The starting design is a 64-residue minibinder of three helices, set against a DUF1579 domain-containing protein from Chitinimonas. Its structures, and every effect on binding discussed here, come from computation rather than experiment.

Target sequence: MSMNEAALAEHRWLARLVGEWAYESECDMGPEQGTGKMSGTEIVRPFGDLWVIGEGSYGSGADSWQSIITLGYHIVDKRFVGTFVANTMTHMWVYSGTLEGDTLTLDAEGPDFHSGKTTQYQDILQIQDSASRTLTSRMLTAEGQWVQIMKASYRRKA

Starting binder sequence: MLTKREKKMKSLRKIVDGVYSAFGPFMSDKMLQLIAKLYSMLDDPDSDEEEIKSKVAELLAFIR

The two are predicted to dock like this:
Amino acid sequence: MSMNEAALAEHRWLARLVGEWAYESECDMGPEQGTGKMSGTEIVRPFGDLWVIGEGSYGSGADSWQSIITLGYHIVDKRFVGTFVANTMTHMWVYSGTLEGDTLTLDAEGPDFHSGKTTQYQDILQIQDSASRTLTSRMLTAEGQWVQIMKASYRRKA
Amino acid sequence: MLTKREKKMKSLRKIVDGVYSAFGPFMSDKMLQLIAKLYSMLDDPDSDEEEIKSKVAELLAFIR
Repeated sequence: MSMNEAALAEHRWLARLVGEWAYESECDMGPEQGTGKMSGTEIVRPFGDLWVIGEGSYGSGADSWQSIITLGYHIVDKRFVGTFVANTMTHMWVYSGTLEGDTLTLDAEGPDFHSGKTTQYQDILQIQDSASRTLTSRMLTAEGQWVQIMKASYRRKA
Repeated sequence: MLTKREKKMKSLRKIVDGVYSAFGPFMSDKMLQLIAKLYSMLDDPDSDEEEIKSKVAELLAFIR
């Protein structure tokens, strides 16, 4: 049975990410330190009607860095798929994800901060409205607890 | 007994240690230079605490 190549609701959901976004992330560094912050931009473009590609840019001048995220939906496996790379690291984040309402949870693997052994990570992306979305990243500890690493807000630029 | 500043710097150093330990083998030279600069700032009692926090936040933005 041949697959239908036409875009599905899941692909159209991803298309809502298309646009230019102002990015601001923050990390809770404990009660004594408060939060640290960083800002940047992300430009999300359609790649056909089945994928989106986001290009992030952070910092300025010689200290700037970039990222590329790819996101799609695998029709046969019925799961979101994608990758995240940054030009500062060789570790590629490979996503497998599910959508519930306007919250996309992207599962990936990476090294645990303490043990260095492979553990689970989640990037949780939530569309709030046409002009705003959030990203929360968390890591699964060896004790089986999720620890939030960072939270980012995105606001659509004009 | 640790001062309030020394407690903050110890806590921030723990974060940097974890990131470096876990992701160091994957980092670019530019990123390793940021790590080295962070350790130098953490060891310098005259360093600006808000600048250290900003660079730690930059470091954590790579972790997805």

Binder helix 1 runs along the target's loops, with Leu12 and Ile15 against target Met29, and Val19, Ala22 and Phe23 around target Phe113. Binder Phe26 and Ser28 form backbone hydrogen bonds with target Thr90 and Thr88, respectively. Helix 3 lies across the target's strands, meeting Cys27, Met38 and Trp65. Each step mutates the best binder so far, which we call the baseline.

Step 1 combines A61N and F62M, and the model reports greatly improved binding. Binder Ala61, in helix 3, touches only target Met38. Asparagine keeps that contact, reaches target Tyr23 and Trp65, and hydrogen-bonds to target Tyr23 and Ser25. Binder Met62 lies against target Trp65 and Thr88, as the phenylalanine does. An amide finding polar partners on the strands is the likeliest source of the gain, though the mutations are not tested separately. Both enter the baseline.

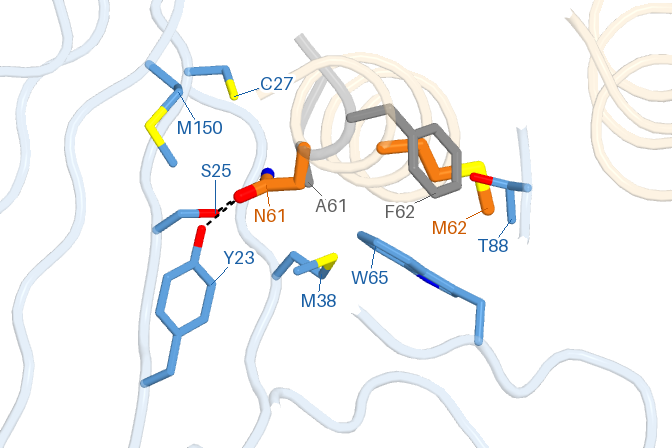
A61N and F62M near target Tyr23, Ser25, Met38 and Trp65, with old side chains gray, new ones orange and target residues blue. The close-ups each come from a single predicted structure, whose polar contacts are dashed; the discussion ignores those that don't recur across predictions.

Step 2 brings I15K and S54D, which, relative to the baseline, make the predicted interaction far weaker. Binder Ile15, in helix 1, rests on target Met29, while Ser54, in helix 3, only grazes target Lys37. The variant cannot be placed reliably, so there are no new contacts to read. A charged lysine against a methionine is a plausible cause, but this pair cannot settle it. The baseline stays.

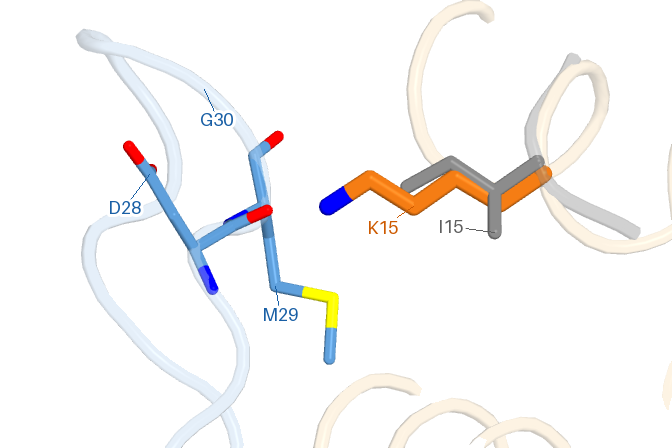
I15K overlaid on the earlier pose, beside target Asp28, Met29 and Gly30.

Step 3 gives the binder S28L and E58D, and the complex is expected to be far less stable, with no dependable binding geometry. In the baseline, the binder's loop residue Ser28 hydrogen-bonds to the backbone of target Thr88 through both main chain and side chain, and Glu58 in helix 3 hydrogen-bonds to target Trp65. Leucine has no hydroxyl, and aspartate has a shorter reach. Either could matter, and neither is kept.

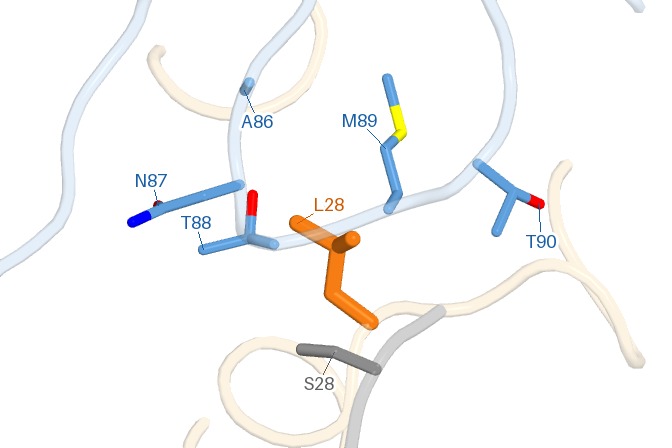
S28L overlaid on the earlier pose, near target Asn87, Thr88 and Met89.

Step 4 pairs F23L with M27F, which I'd call a heavy loser for predicted binding. Binder Phe23 sits among target Met89, Trp93, Pro111 and Phe113, a nonpolar patch well suited to an aromatic ring. The binder's loop residue Met27 just brushes target Thr88 and Met89. The model finds no convincing placement for the variant. Leucine may underfill the patch, or the new ring may crowd the loop. Both are dropped.

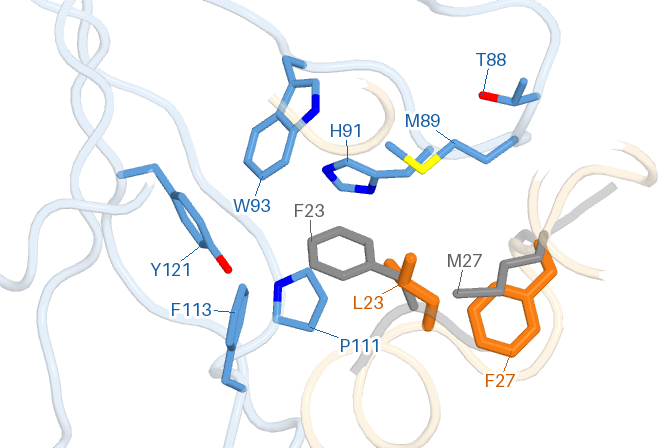
F23L and M27F overlaid on the earlier pose, among target Thr88, Met89, Trp93, Pro111 and Phe113.

Step 5 evaluates K8R with F26M, and the result is a predicted tighter binder than the baseline. At the near end of helix 1, binder Arg8 retains the lysine's contact with target Gln33 but loses its hydrogen bond there and its contact with target Glu32. At the far end, binder Met26 keeps the backbone pairing with target Thr90 and the contact with His91, while shedding another bond to Thr90. Binder Ser54 gains a hydrogen bond to the backbone of target Lys37. These shifts do not clearly explain the improvement. Both mutations are carried forward.

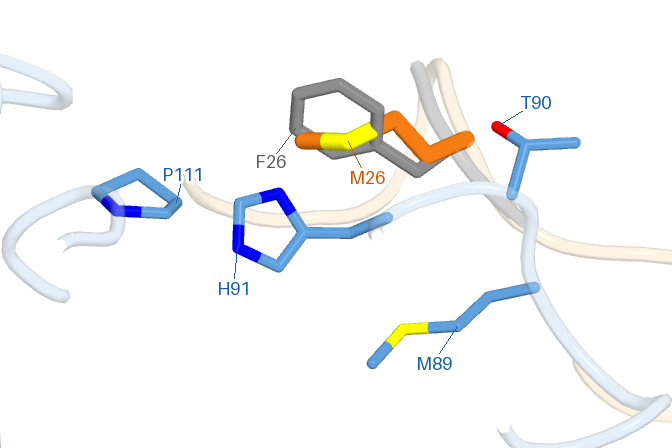
F26M beside target Met89, Thr90, His91 and Pro111.

Step 6 makes I15K alone, and the model reports severely impaired binding, with no trustworthy pose. This mutation is therefore enough to do the damage. Binder Ile15 offers target Met29 a branched hydrocarbon surface, and lysine probably brings a charge into a place where it cannot be well solvated. Isoleucine stays.

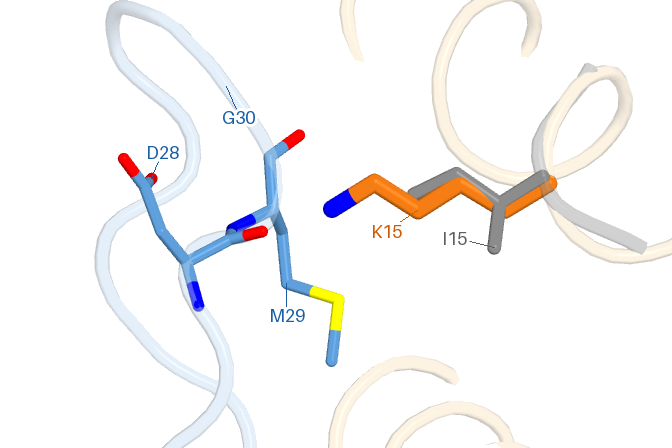
I15K overlaid on the earlier pose, next to target Met29.

Step 7 introduces K53E, which makes the computed interaction far weaker than the baseline's. Binder Lys53, in helix 3, lies against target Met29 and hydrogen-bonds to the backbone of target Gln33. The variant has no reliable placement. Glutamate is shorter, cannot donate to a backbone carbonyl, and may be repelled by the nearby target Glu32, any of which could explain the loss. Lysine stays.

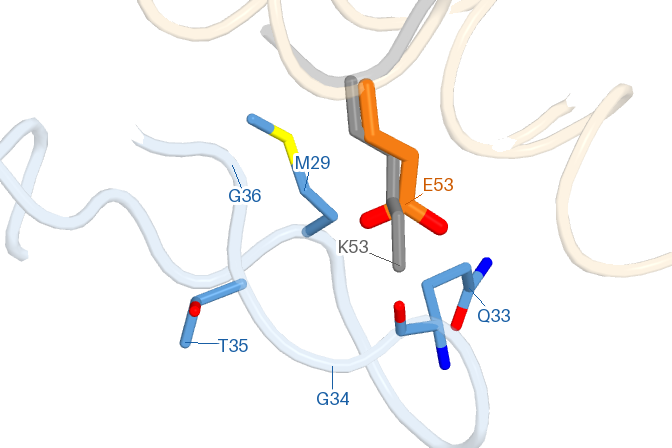
K53E overlaid on the earlier pose, near target Met29, Gln33 and Thr35.

Step 8 gives the binder V56I, and the complex is expected to be more stable. Valine and isoleucine both touch target Met29 from helix 3, but the extra carbon presumably fills the space more snugly. In helix 1, binder Arg8 now reaches target Glu32, and binder Ser11 and Leu12 meet target Gln33, while binder Glu58 loses touch with target Met38. Ile56 joins the baseline.

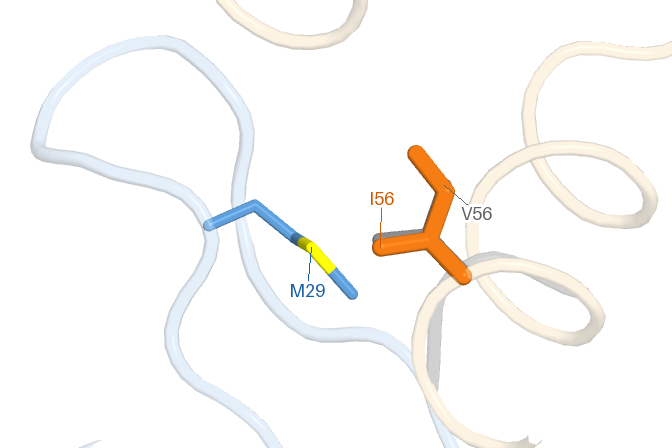
V56I against target Met29.

Step 9 returns to I15K with S54D, which I'd call a heavy loser for predicted binding. Binder Ser54 now has its hydrogen bond to the backbone of target Lys37, but the variant's pose is too uncertain to say what aspartate does there. Replacing binder Ile15 beside target Met29 is probably explanation enough, given step 6. The baseline is unchanged.

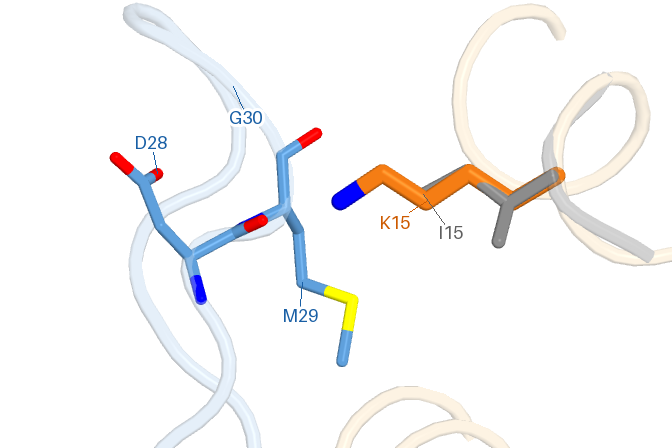
I15K overlaid on the earlier pose, facing target Asp28, Met29 and Gly30.

Step 10 evaluates S28G, and the result is predicted to be a far looser binder, which the model cannot position with confidence. Glycine could still pair its backbone with target Thr88, but it lacks the hydroxyl with which binder Ser28 also grips that residue, and it makes the loop more flexible. Leucine in step 3 lacks the hydroxyl too, so the serine side chain looks important. It is retained.

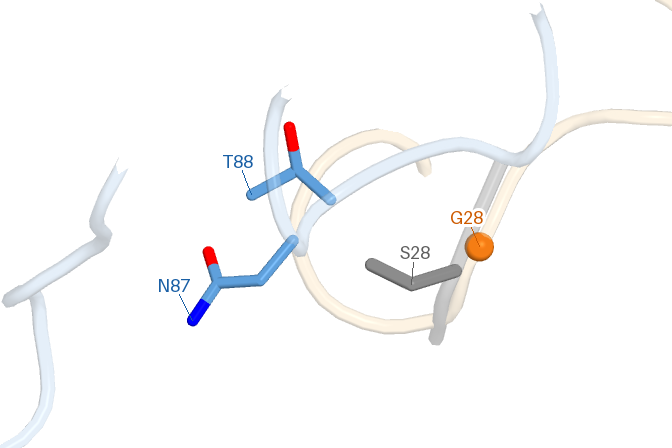
S28G overlaid on the earlier pose, beside target Asn87 and Thr88.

Step 11 combines S28G with S54D, and the model reports severely impaired binding, again without a credible pose. Losing the serine's hold on target Thr88 probably accounts for this, and an aspartate near target Lys37 does not rescue it. Neither mutation is adopted.

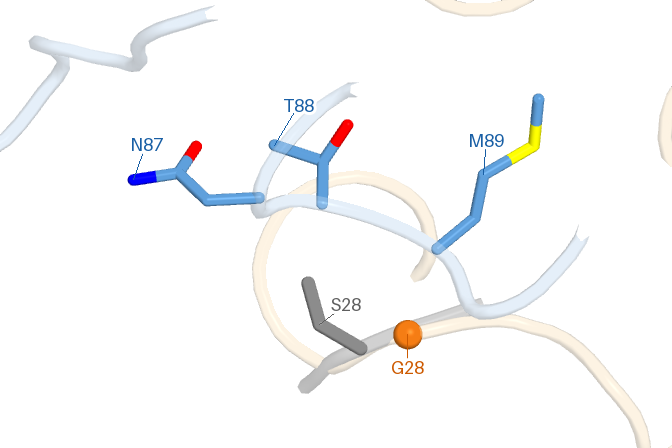
S28G overlaid on the earlier pose, near target Asn87, Thr88 and Met89.

Step 12 brings N61Q and I63V, both in helix 3, and they make the predicted interaction weaker. The longer binder Gln61 keeps the hydrogen bond to target Tyr23 but trades target Ser25 for Tyr58. Binder Val63 still touches target Met89 and Phe113, but the backbone hydrogen bond to target Trp93 disappears. The amide may overshoot its best partners, or valine may fill its site less well. The baseline stands.

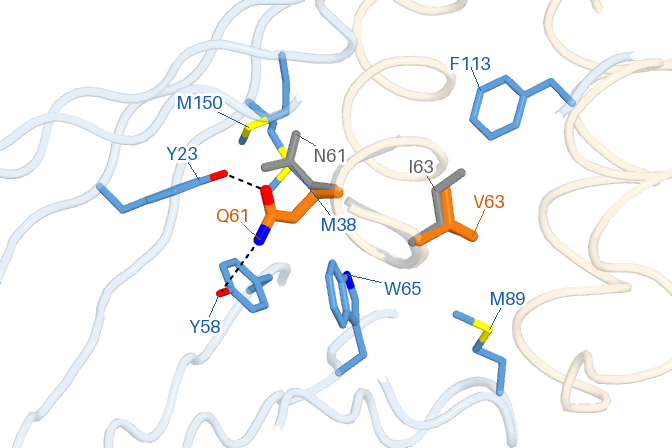
N61Q and I63V among target Tyr23, Tyr58, Trp65, Met89 and Phe113.

Step 13 gives the binder S54D alone, and the complex is expected to be about as stable as before. Aspartate hydrogen-bonds to the backbone of target Lys37 just as serine does, and no salt bridge appears. This supports blaming its companions in steps 2, 9 and 11. With nothing gained, binder Ser54 stays.

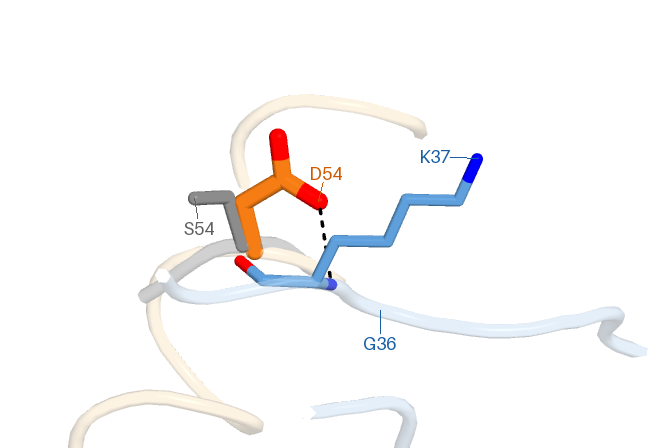
S54D beside target Gly36 and Lys37.

Step 14 pairs R8Q with S11A in helix 1, and I'd call it a heavy loser for predicted binding. Binder Arg8 lies along target Glu32 and Gln33, and binder Ser11 hydrogen-bonds to that glutamine. The variant gives up a positive charge near the glutamate as well as the hydroxyl, and no dependable pose emerges. We cannot separate the two effects, and both mutations are discarded.

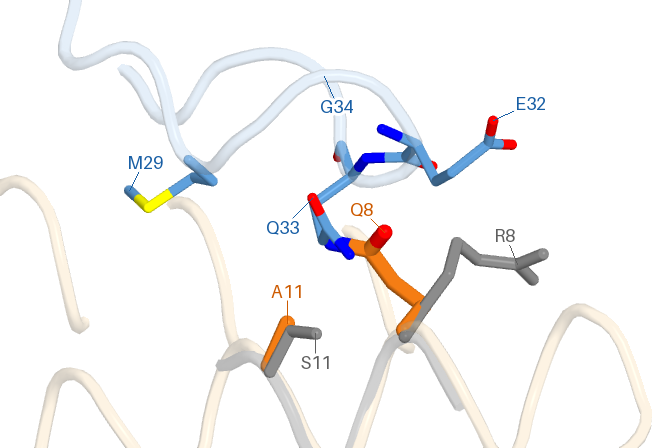
R8Q and S11A overlaid on the earlier pose, near target Glu32 and Gln33.

Step 15 evaluates E50Q with S54D, giving a binder predicted to be about as tight as the baseline. Binder Glu50, in helix 3, hardly reaches target Thr35, whereas glutamine hydrogen-bonds to its backbone. Binder Asp54 keeps the bond to target Lys37. A new hydrogen bond at the rim may be worth little, since water can satisfy the same groups. Neither mutation is kept.

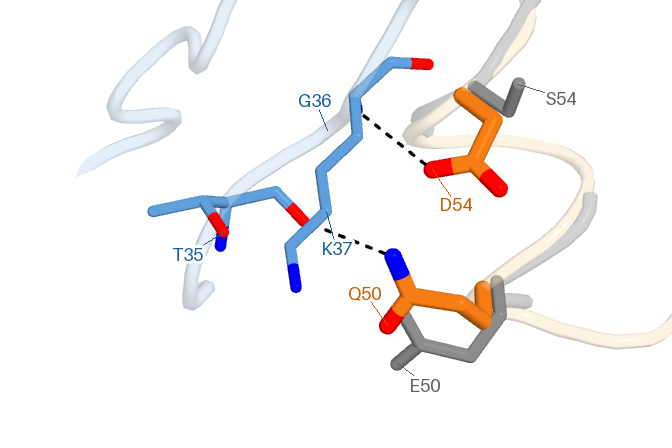
E50Q and S54D along target Thr35, Gly36 and Lys37.

Step 16 makes M26H, and the model reports essentially unaltered binding. Histidine preserves binder Met26's backbone bonds to target Thr90 and its contact with target His91, and adds a side-chain hydrogen bond to Thr90. Since phenylalanine, methionine and histidine all support the backbone pairing, the main chain seems to do much of the work here. Methionine stays.

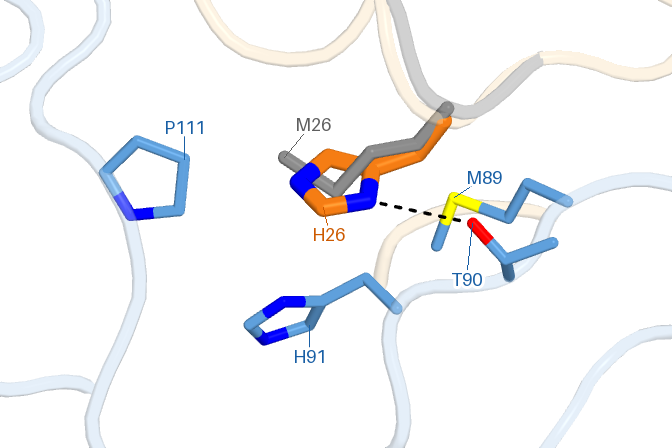
M26H beside target Thr90 and His91.

Step 17 brings S54D and L60I, which leave the predicted interaction neither stronger nor weaker. Binder Leu60, in helix 3, touches target Cys27, Phe113 and Ile149, while isoleucine keeps only Cys27. Binder Asp54 again bonds to the backbone of target Lys37. The lost contacts carry no evident cost, which suggests some latitude in side-chain shape at position 60. The baseline remains.

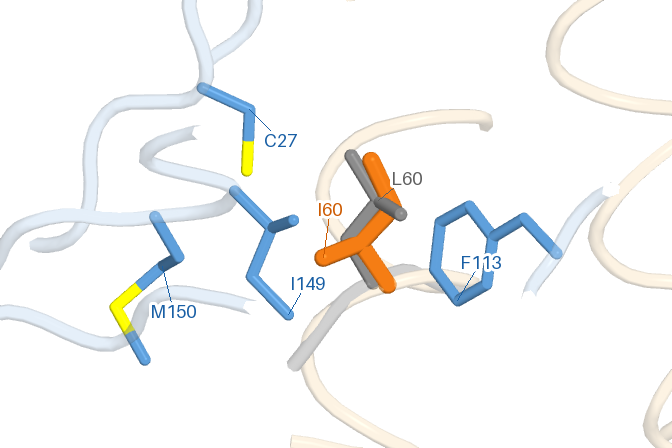
L60I near target Cys27, Phe113, Ile149 and Met150.

Step 18 gives the binder S11V and L60I, and the complex is expected to be about as stable as before. Binder Val11 touches target Gln33 without serine's hydrogen bond, and binder Ile60 now meets target Cys27 and Met150. That bond thus appears dispensable, which shifts suspicion in step 14 toward R8Q, although alanine is not valine. Neither mutation is taken up.

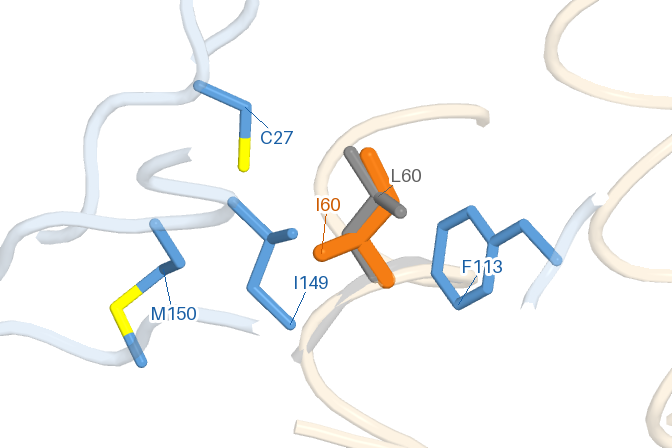
L60I among target Cys27, Phe113, Ile149 and Met150.

Step 19 pairs S11Q with N61W, which I'd call a loser for predicted binding. Binder Gln11 touches target Gln33 without a hydrogen bond, much like valine. Binder Trp61 still bonds to target Tyr23 and spreads to Tyr58, Leu135, Met150 and Ala152, but loses the bond to Ser25 and the contact with Trp65. Contacts elsewhere slip, including binder Ala57 against target Cys27. The bulky ring may be nudging the binder out of place, though it is not tested alone. Both mutations are dropped.

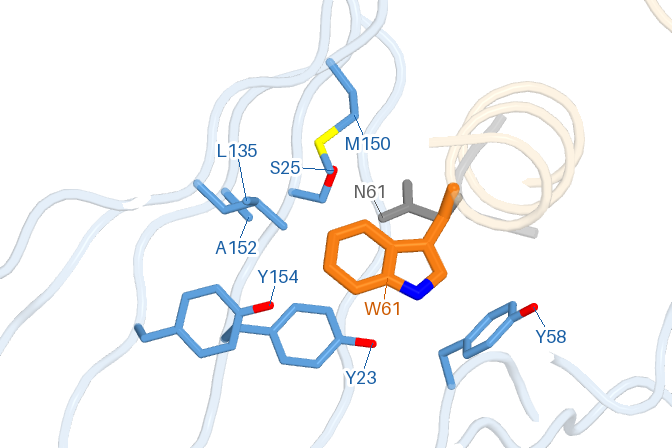
N61W among target Tyr23, Ser25, Tyr58, Leu135, Met150 and Ala152.

The best design overall is the baseline from step 8, carrying K8R, F26M, V56I, A61N and F62M. Its interface is modelled with confidence, and it is predicted to bind far better than the starting design.

Final binder sequence: MLTKREKRMKSLRKIVDGVYSAFGPMMSDKMLQLIAKLYSMLDDPDSDEEEIKSKIAELLNMIR

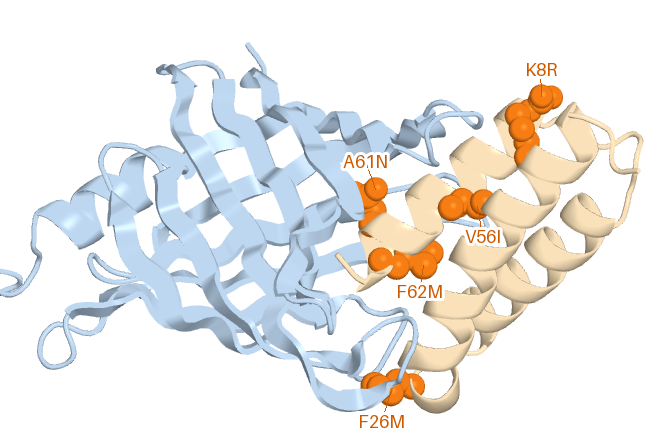
The final complex, with the target pale blue, the binder pale orange and the side chains that differ from the start as orange spheres.

For this target, the predictions favor a nonpolar surround for its Met29, built from binder Leu12, Ile15 and Ile56, with isoleucine preferred to valine at 56. The target's patch around Trp93 and Phe113 is met by binder Phe23 and Ile63, which are sensible to keep, though each is changed only within a pair. At binder position 61, the favored residue is asparagine, a compact amide that bonds to both target Tyr23 and Ser25, with Met62 beside it. Both variants with a larger residue at 61 lose the Ser25 bond and are predicted to bind less well.

The predictions also favor backbone pairing with target Thr88 and Thr90, secured by serine at binder position 28, and positive side chains near target Glu32 and Gln33, with firmer evidence for binder Lys53 than for Arg8. Binder positions 11, 26, 50, 54 and 60 accept some variation, and extra hydrogen bonds at 26 and 50 bring no computed gain. The clearest things to avoid in the binder are lysine at 15, glutamate at 53 and loss of the serine at 28.